# Substitutions in an antibody Fv against a bacterial XRE family transcriptional regulator

The Fv covers a patch of this XRE family regulator formed by an N-terminal helix, a short later helix and the adjoining loops.

Target: MHLQSGETLRALMKQRGFSMARMGRYAGVSQSFIHRLCTGEKRSCKPRTAEHIAEALDVPVSLLFVLKESPTRGRNVHGSSTRKGSAA

Starting Fv: VH: QVQLVQSGAEVKKPGASVKVSCKASGYNIAHRIINWVRQATGQGLEWMGGMRPGKGLIGYAQKFQGRVTMTTNTAISTAYMELSSLRSEDTAVYYCVRMFKFKQGGGYVTLLLPWGQGTLVTVSS VL: QSVLTQPPSASGTPGQRVTISCSGSSSNIGSNYVSWYQQLPGTAPKLLIYSNNLRISGVPDRFSGSKSGTSASLAIGGLQSEDEADYYCAAADSSNILATVFGGGTRLTVL

Predicted starting complex, target first:
Amino acid sequence: MHLQSGETLRALMKQRGFSMARMGRYAGVSQSFIHRLCTGEKRSCKPRTAEHIAEALDVPVSLLFVLKESPTRGRNVHGSSTRKGSAA
Amino acid sequence: QVQLVQSGAEVKKPGASVKVSCKASGYNIAHRIINWVRQATGQGLEWMGGMRPGKGLIGYAQKFQGRVTMTTNTAISTAYMELSSLRSEDTAVYYCVRMFKFKQGGGYVTLLLPWGQGTLVTVSS
Amino acid sequence: QSVLTQPPSASGTPGQRVTISCSGSSSNIGSNYVSWYQQLPGTAPKLLIYSNNLRISGVPDRFSGSKSGTSASLAIGGLQSEDEADYYCAAADSSNILATVFGGGTRLTVL
């Protein structure tokens, strides 16, 4: 699954009182992994990780994450932003 | 999977009241704001009011102050909207919808999902 | 009558790009984020975009949103017949934490 916005993730974590360490423990990943999601350095995670993050924040998975997309659009592709694999 | 399922269509006479129910499944209704939004035929969406059941917060649009009452029964995961002193212009589809609201970058993000299927209320003499 | 102002109608031909505007004030769009809803005939509205420009999972990338000052815009590229619907912008209102303010809606016709 692909995180849409690290800023939104940070905002929801702040609203719910989740530290990065606490979210890491809840989702079964390192604190460092959560930090990289929040900064945008990492955009992908396993579906179960995405589900646990959304559950902790009491939001639908579809609000935070999308399924892997075809590598085609121009919105983020023109910048140096991270792209997940070229495979669809 | 979160769903909001509303009570069936109603036909009322002017001066009567209507109470629409909205049953939630897949989440705890005490944890999120529920809004009621109506739409007259061929018209736009009109916010009527909202509440945070777990916090006891209720707010109504000024237009409906004194005529609308929003309640919940959290034990059966159901929200209610009652509109009294009905007029013909109250003929509309009434929706319940869950609202997410959070602060980001100094401003608020709001988003509404899921929506109930809508309840047609017809007010005619 | 609506708090946010949208054109009442818009139209385009398949493949064209169409833009729907939404105008508000400093207390709503100016201070807060915009969301966009699609309403197909006879159905409840569905969330398309939130936080100005983020698509809900499953929304095609030909839908995009933007905000500038007290105005917002929904763009639909590669217009398709299934895009024929009513579109509503919405935002938080800084004066009421429970409220959402809506645009009047734009009826999009695909010619």

All structures, and all verdicts on binding, are computed rather than measured. Numbering is sequential along each chain, and the template is the best design so far.

## Heavy-chain Gln104→Ile, light-chain Ile56→Leu/Asn96→Val

The predicted binding outcome, compared with the starting Fv, is a gain. In CDR-H3, Ile104 still meets target Glu7 but gives up the Thr8 hydrogen bond and Ala11 contact. In CDR-L2, Leu56 keeps target Ser62 and leaves Leu63, while light-chain position 96 has no lasting contact either way. Heavy-chain Arg32 loses its salt bridge to target Asp58. These losses do not explain the gain. This variant becomes the template.

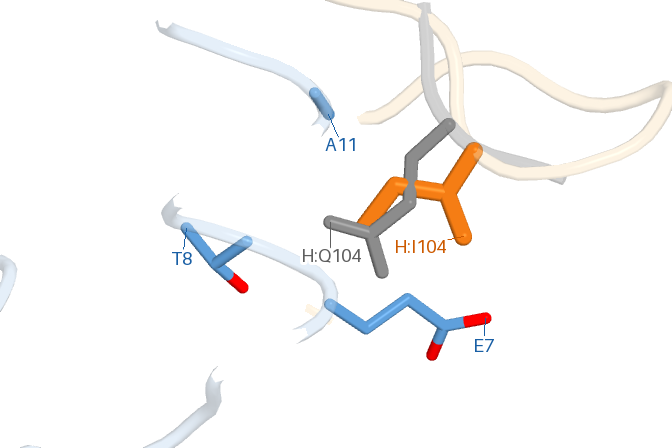
Heavy-chain Gln104→Ile, with the old side chain gray, the new one orange, and target Glu7, Thr8 and Ala11 blue. Each close-up shows one of several predicted models, with close polar atoms joined by dashes; only those that persist from model to model count as bonds in the text.

## Heavy-chain Phe102→Ser

The computed effect on binding is strongly unfavorable. This CDR-H3 phenylalanine rests against Thr8 and Leu12 on the target's first helix. With serine, the Fv cannot be placed reliably, suggesting that a small polar group cannot replace the ring's hydrophobic surface.

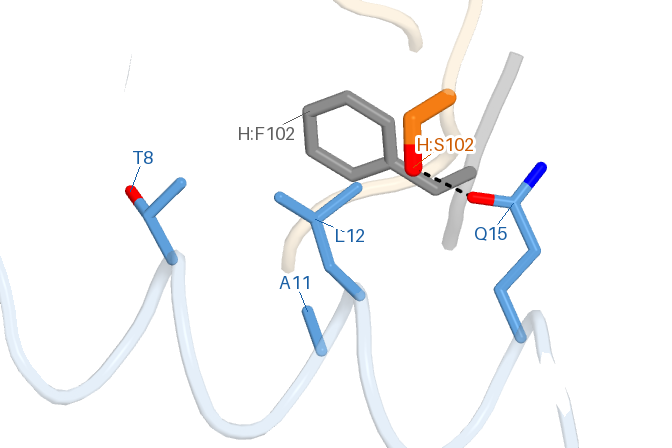
Heavy-chain Phe102→Ser beside target Thr8, Ala11, Leu12 and Gln15.

## Heavy-chain Arg98→Phe, light-chain Tyr50→Ile/Leu54→His

This combination is likely a large setback. Light-chain framework Tyr50 lies against target Leu63 and hydrogen-bonds to its backbone; isoleucine, lacking a hydroxyl, only grazes it. Light-chain His54 preserves the contact with target Ser5, while Phe98 in CDR-H3 loses a faint one with target Pro60. The missing tyrosine may matter, but its share is not isolated.

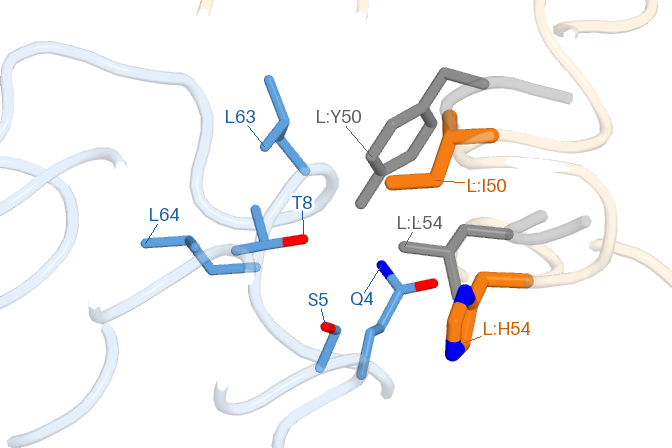
Light-chain Tyr50→Ile/Leu54→His near target Gln4, Ser5 and Leu63.

## Heavy-chain Arg98→Tyr/Phe100→Thr, light-chain Leu54→Arg

Modelled association is heavily disfavored relative to the template. Phe100 in CDR-H3 covers target Val59, Pro60 and Leu63, whereas threonine merely skims the surface and may be too small for this nonpolar patch. Heavy-chain Tyr98 finds no stable partner, and light-chain Arg54 stays against target Ser5.

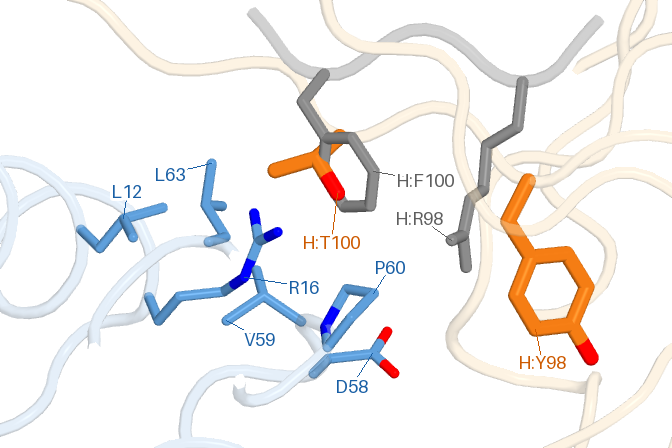
Heavy-chain Arg98→Tyr/Phe100→Thr with target Asp58, Val59, Pro60 and Leu63.

## Heavy-chain His31→Tyr/Phe102→Thr, light-chain Tyr50→His

This variant's predicted binding underperforms the template. The Fv sits differently, with heavy-chain Thr102 no longer covering target Thr8 and Leu12. Heavy-chain Tyr31 loses a marginal contact with target Asp58. Light-chain His50 remains on target Leu63 but now hydrogen-bonds to Gln4 and the Ser62 backbone. Removing the heavy-chain ring at 102 is again a plausible cost.

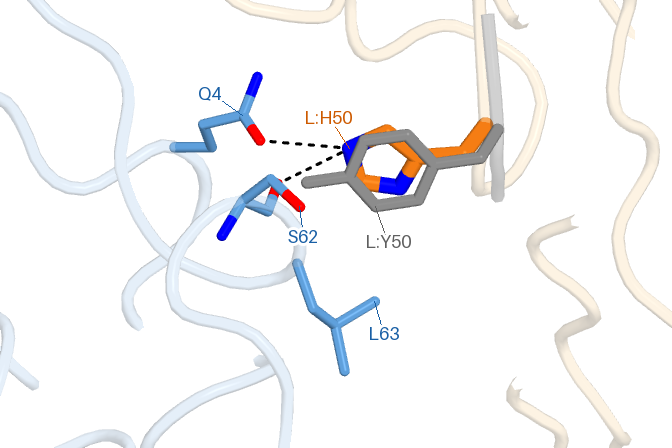
Light-chain Tyr50→His near target Gln4, Ser62 and Leu63, with the old binder overlaid on the new pose.

## Heavy-chain Arg32→Tyr

Following this substitution, the target is expected to be bound less well than by the template. Arg32 in CDR-H1 hydrogen-bonds to target Gln15 and the Leu57 backbone. Tyrosine instead touches and hydrogen-bonds to target Arg16 and Asp58, and heavy-chain Phe100 leaves target Pro60. A positive charge near the acidic Asp58 may be worth more than these new contacts.

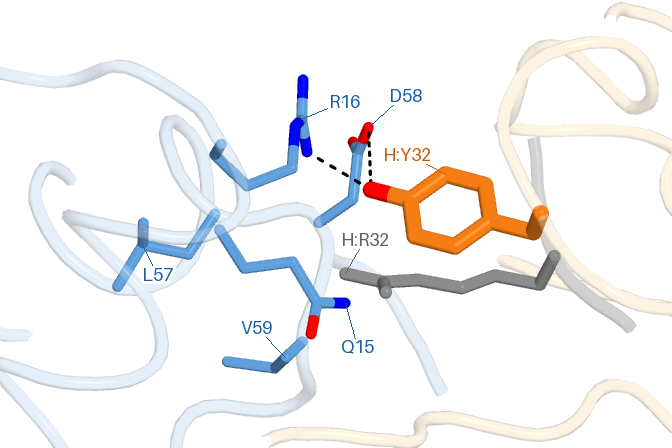
Heavy-chain Arg32→Tyr among target Gln15, Arg16, Leu57 and Asp58.

## Light-chain Tyr50→Lys

Against the template, the computed outcome is a loss. Lysine keeps the hydrogen bond to the target's Leu63 backbone and adds one to Gln4, but loses the packing against Leu63. The backbone bond between light-chain Ser57 and target Ser62 also disappears. Hydrogen bonding alone apparently does not replace tyrosine.

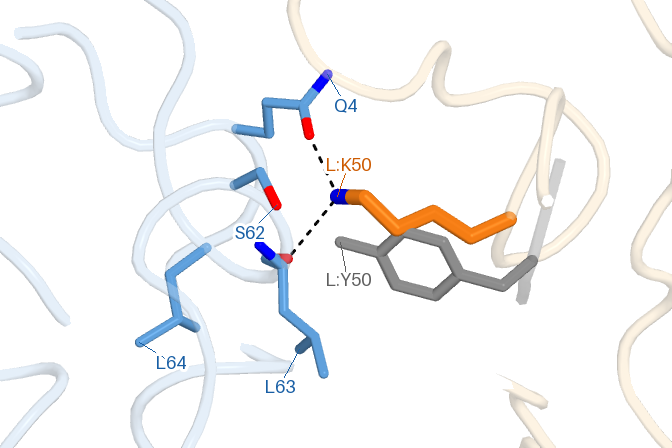
Light-chain Tyr50→Lys beside target Gln4, Ser62 and Leu63.

## Heavy-chain Phe100→Leu

The predicted effect on binding is null. Of the ring's target partners, leucine keeps Val59 but not Pro60 or Leu63. Heavy-chain Leu113 takes up Pro60, which may compensate. The template retains phenylalanine.

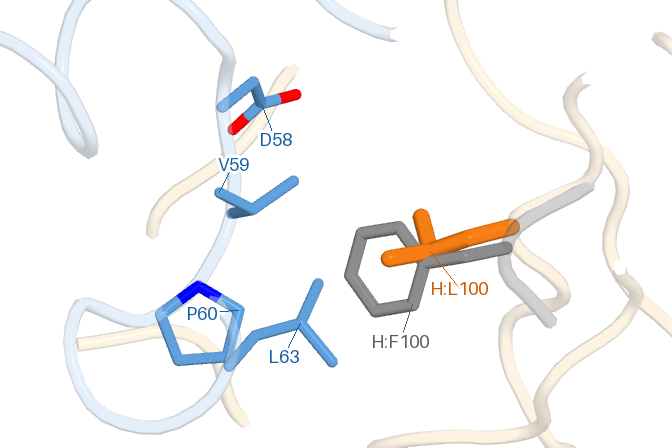
Heavy-chain Phe100→Leu with target Val59, Pro60 and Leu63.

## Light-chain Arg55→Leu/Leu56→Ile/Ser57→Arg

These CDR-L2 substitutions are likely a setback. Leu55 preserves the main-chain hydrogen bond to target Gln4, while Ile56 leaves target Ser62 and only brushes Leu63. Arg57 lies against target Ser62 and Val66 but lacks serine's backbone pairing with Ser62, so the loop may be less well seated.

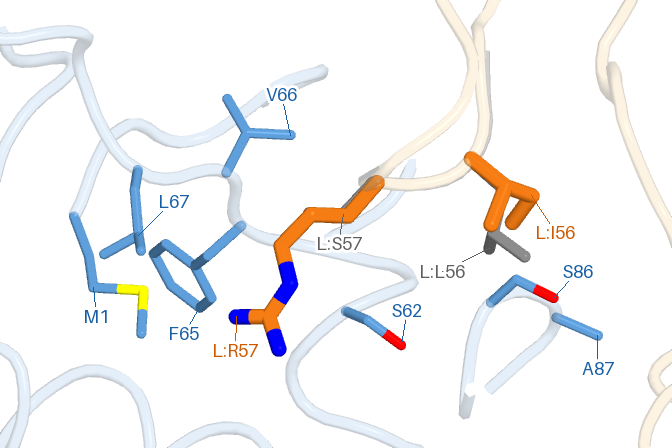
Light-chain Leu56→Ile/Ser57→Arg near target Ser62 and Val66, with the old binder overlaid on the new pose.

## Heavy-chain Arg98→Thr/Lys101→Arg/Leu111→Phe

For this Fv, modelled association is disfavored relative to the template. Within CDR-H3, Thr98 loses the glancing contact with target Pro60, and Arg101 lacks the backbone hydrogen bond to target Gln15. Phe111 meets target Leu63 as leucine does. Heavy-chain Arg32 also changes partners, and no single cause stands out.

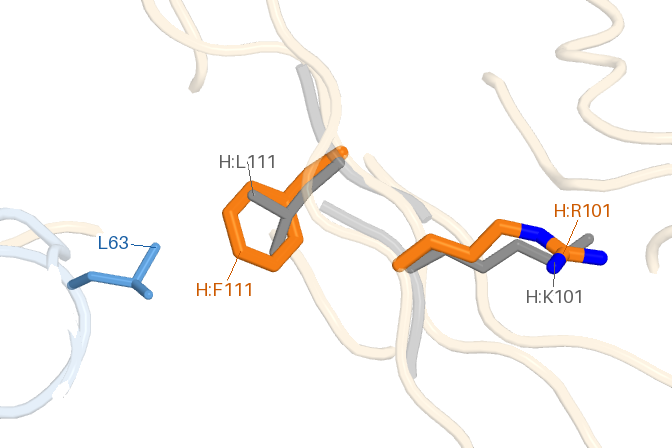
Heavy-chain Lys101→Arg/Leu111→Phe and target Leu63, with the old binder overlaid on the new pose.

## Heavy-chain Phe100→Tyr

This variant's predicted binding outperforms the template. The ring stays on target Val59 and Pro60, though not Leu63. Heavy-chain Arg32 trades its hydrogen bonds to target Gln15 and Leu57 for a salt bridge with Asp58. Heavy-chain Arg98 also forms a salt bridge with Asp58 and hydrogen-bonds to its backbone. The added hydroxyl has no evident target partner, so it may act indirectly, helping both arginines settle around the carboxylate. This variant becomes the template.

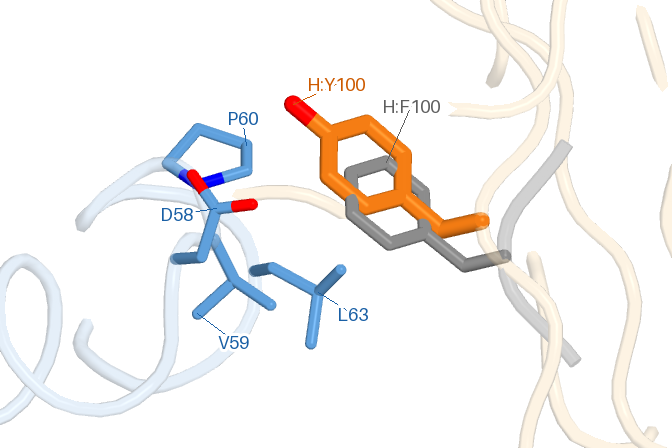
Heavy-chain Phe100→Tyr beside target Asp58, Val59, Pro60 and Leu63.

## Heavy-chain Tyr100→Phe/Lys103→Arg, light-chain Ser57→Arg

After these substitutions, the target is expected to be bound far worse than by the template. Heavy-chain Phe100 keeps target Val59 and Pro60, but the pose shifts and both Asp58 salt bridges vanish. Heavy-chain Arg103 approaches target Lys14, a possible repulsion. Light-chain Arg57 retains the backbone pairing with target Ser62 and reaches Val66.

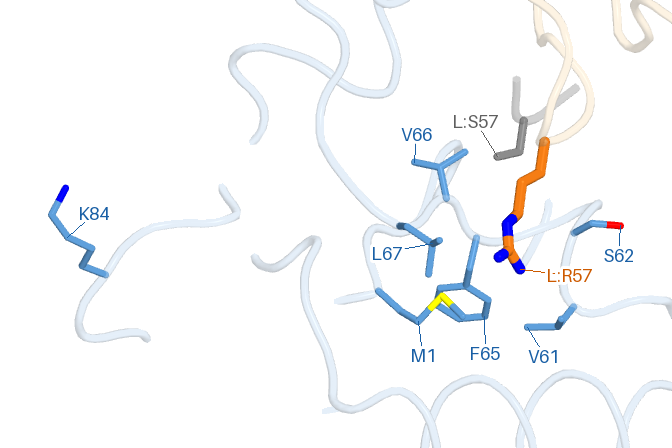
Light-chain Ser57→Arg near target Ser62, Phe65 and Val66.

## Heavy-chain Arg32→Ile/Arg98→Tyr/Leu113→Pro

The computed outcome, relative to the template, is a large loss. Neither neutral replacement for the arginines holds on to the target, and the Fv shifts. Pro113 in CDR-H3 remains peripheral, like the leucine it replaces. Depriving target Asp58 of both positive partners is the likeliest cause.

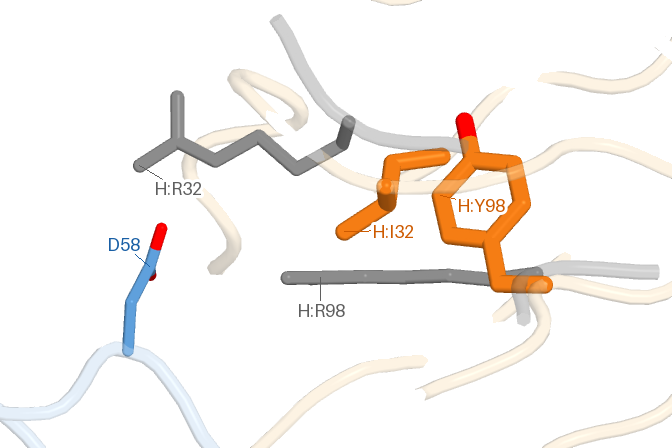
Heavy-chain Arg32→Ile/Arg98→Tyr around target Asp58.

## Heavy-chain Leu111→Val

The modelled effect on binding is neutral. The shorter valine still reaches target Leu63, which light-chain Leu56 now also contacts. Either aliphatic side chain seems adequate, and the template keeps leucine.

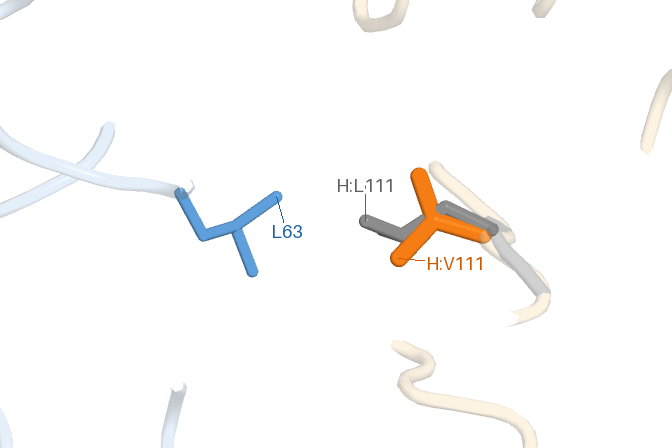
Heavy-chain Leu111→Val beside target Leu63, with the old binder overlaid on the new pose.

## Heavy-chain Pro53→Ala/Phe102→Trp, light-chain Arg55→Trp

This set is likely an improvement. Heavy-chain Trp102 keeps target Thr8 and Leu12 and extends to Leu63, spanning both helices. Light-chain Trp55 maintains the backbone bond to target Gln4, and position 53 in CDR-H2 has no persistent contact before or after. As the pose shifts, light-chain Leu54 gains target Gln4 and heavy-chain Lys101 loses its bond to target Gln15. The broader ring at 102 is a plausible contributor, though untested alone. All three substitutions enter the template.

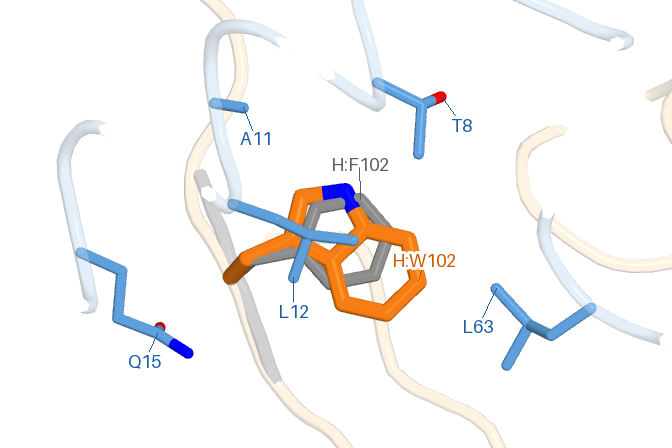
Heavy-chain Phe102→Trp among target Thr8, Leu12 and Leu63, with the old binder overlaid on the new pose.

## Heavy-chain Tyr100→Phe, light-chain Tyr33→Val/Trp55→Ser

Predicted association is strongly disfavored relative to the template. Heavy-chain Phe100 still covers target Val59 and Pro60, light-chain Ser55 still bonds to target Gln4, and position 33 in CDR-L1 remains without a stable partner. The pose shifts and light-chain Leu54 leaves target Ser5. The direction agrees with the earlier preference for Tyr100, but the contacts do not explain the size of the drop.

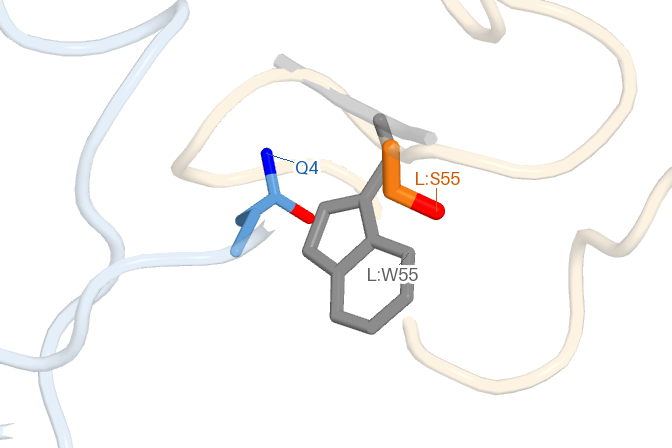
Light-chain Trp55→Ser beside target Gln4, with the old binder overlaid on the new pose.

## The resulting Fv

The best design carries heavy-chain Pro53→Ala/Phe100→Tyr/Phe102→Trp/Gln104→Ile and light-chain Arg55→Trp/Ile56→Leu/Asn96→Val. It is predicted to bind far better than the starting Fv, with a confidently modelled interface.

Sequence: VH: QVQLVQSGAEVKKPGASVKVSCKASGYNIAHRIINWVRQATGQGLEWMGGMRAGKGLIGYAQKFQGRVTMTTNTAISTAYMELSSLRSEDTAVYYCVRMYKWKIGGGYVTLLLPWGQGTLVTVSS VL: QSVLTQPPSASGTPGQRVTISCSGSSSNIGSNYVSWYQQLPGTAPKLLIYSNNLWLSGVPDRFSGSKSGTSASLAIGGLQSEDEADYYCAAADSSVILATVFGGGTRLTVL

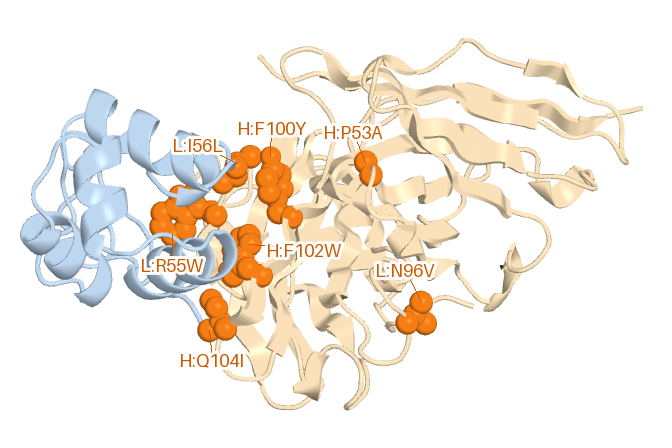
The whole complex, with the target pale blue, the Fv pale orange and side chains that differ from the start as orange spheres.

## What this target wants

The predictions favor aromatic CDR-H3 residues on the target's hydrophobic surface. Heavy-chain position 102 needs a large ring against target Thr8 and Leu12, with tryptophan also reaching Leu63. At heavy-chain position 100, over target Val59 and Pro60, tyrosine is preferred, while leucine and phenylalanine perform alike. Alongside, heavy-chain Arg32 and Arg98 supply positive charge for target Asp58.

Target Leu63 is best served by light-chain Tyr50, which combines packing with a hydrogen bond, and by leucine or valine at heavy-chain position 111. Light-chain positions 55 and 57 bond through their backbones to target Gln4 and Ser62, although keeping these bonds does not guarantee a good result.

The predictions argue against small polar residues at heavy-chain positions 100 and 102, neutral replacements for the two arginines, loss of light-chain Tyr50, and arginine at light-chain position 57. Of these cautions, only those for heavy-chain positions 32 and 102 and light-chain position 50 rest on single substitutions.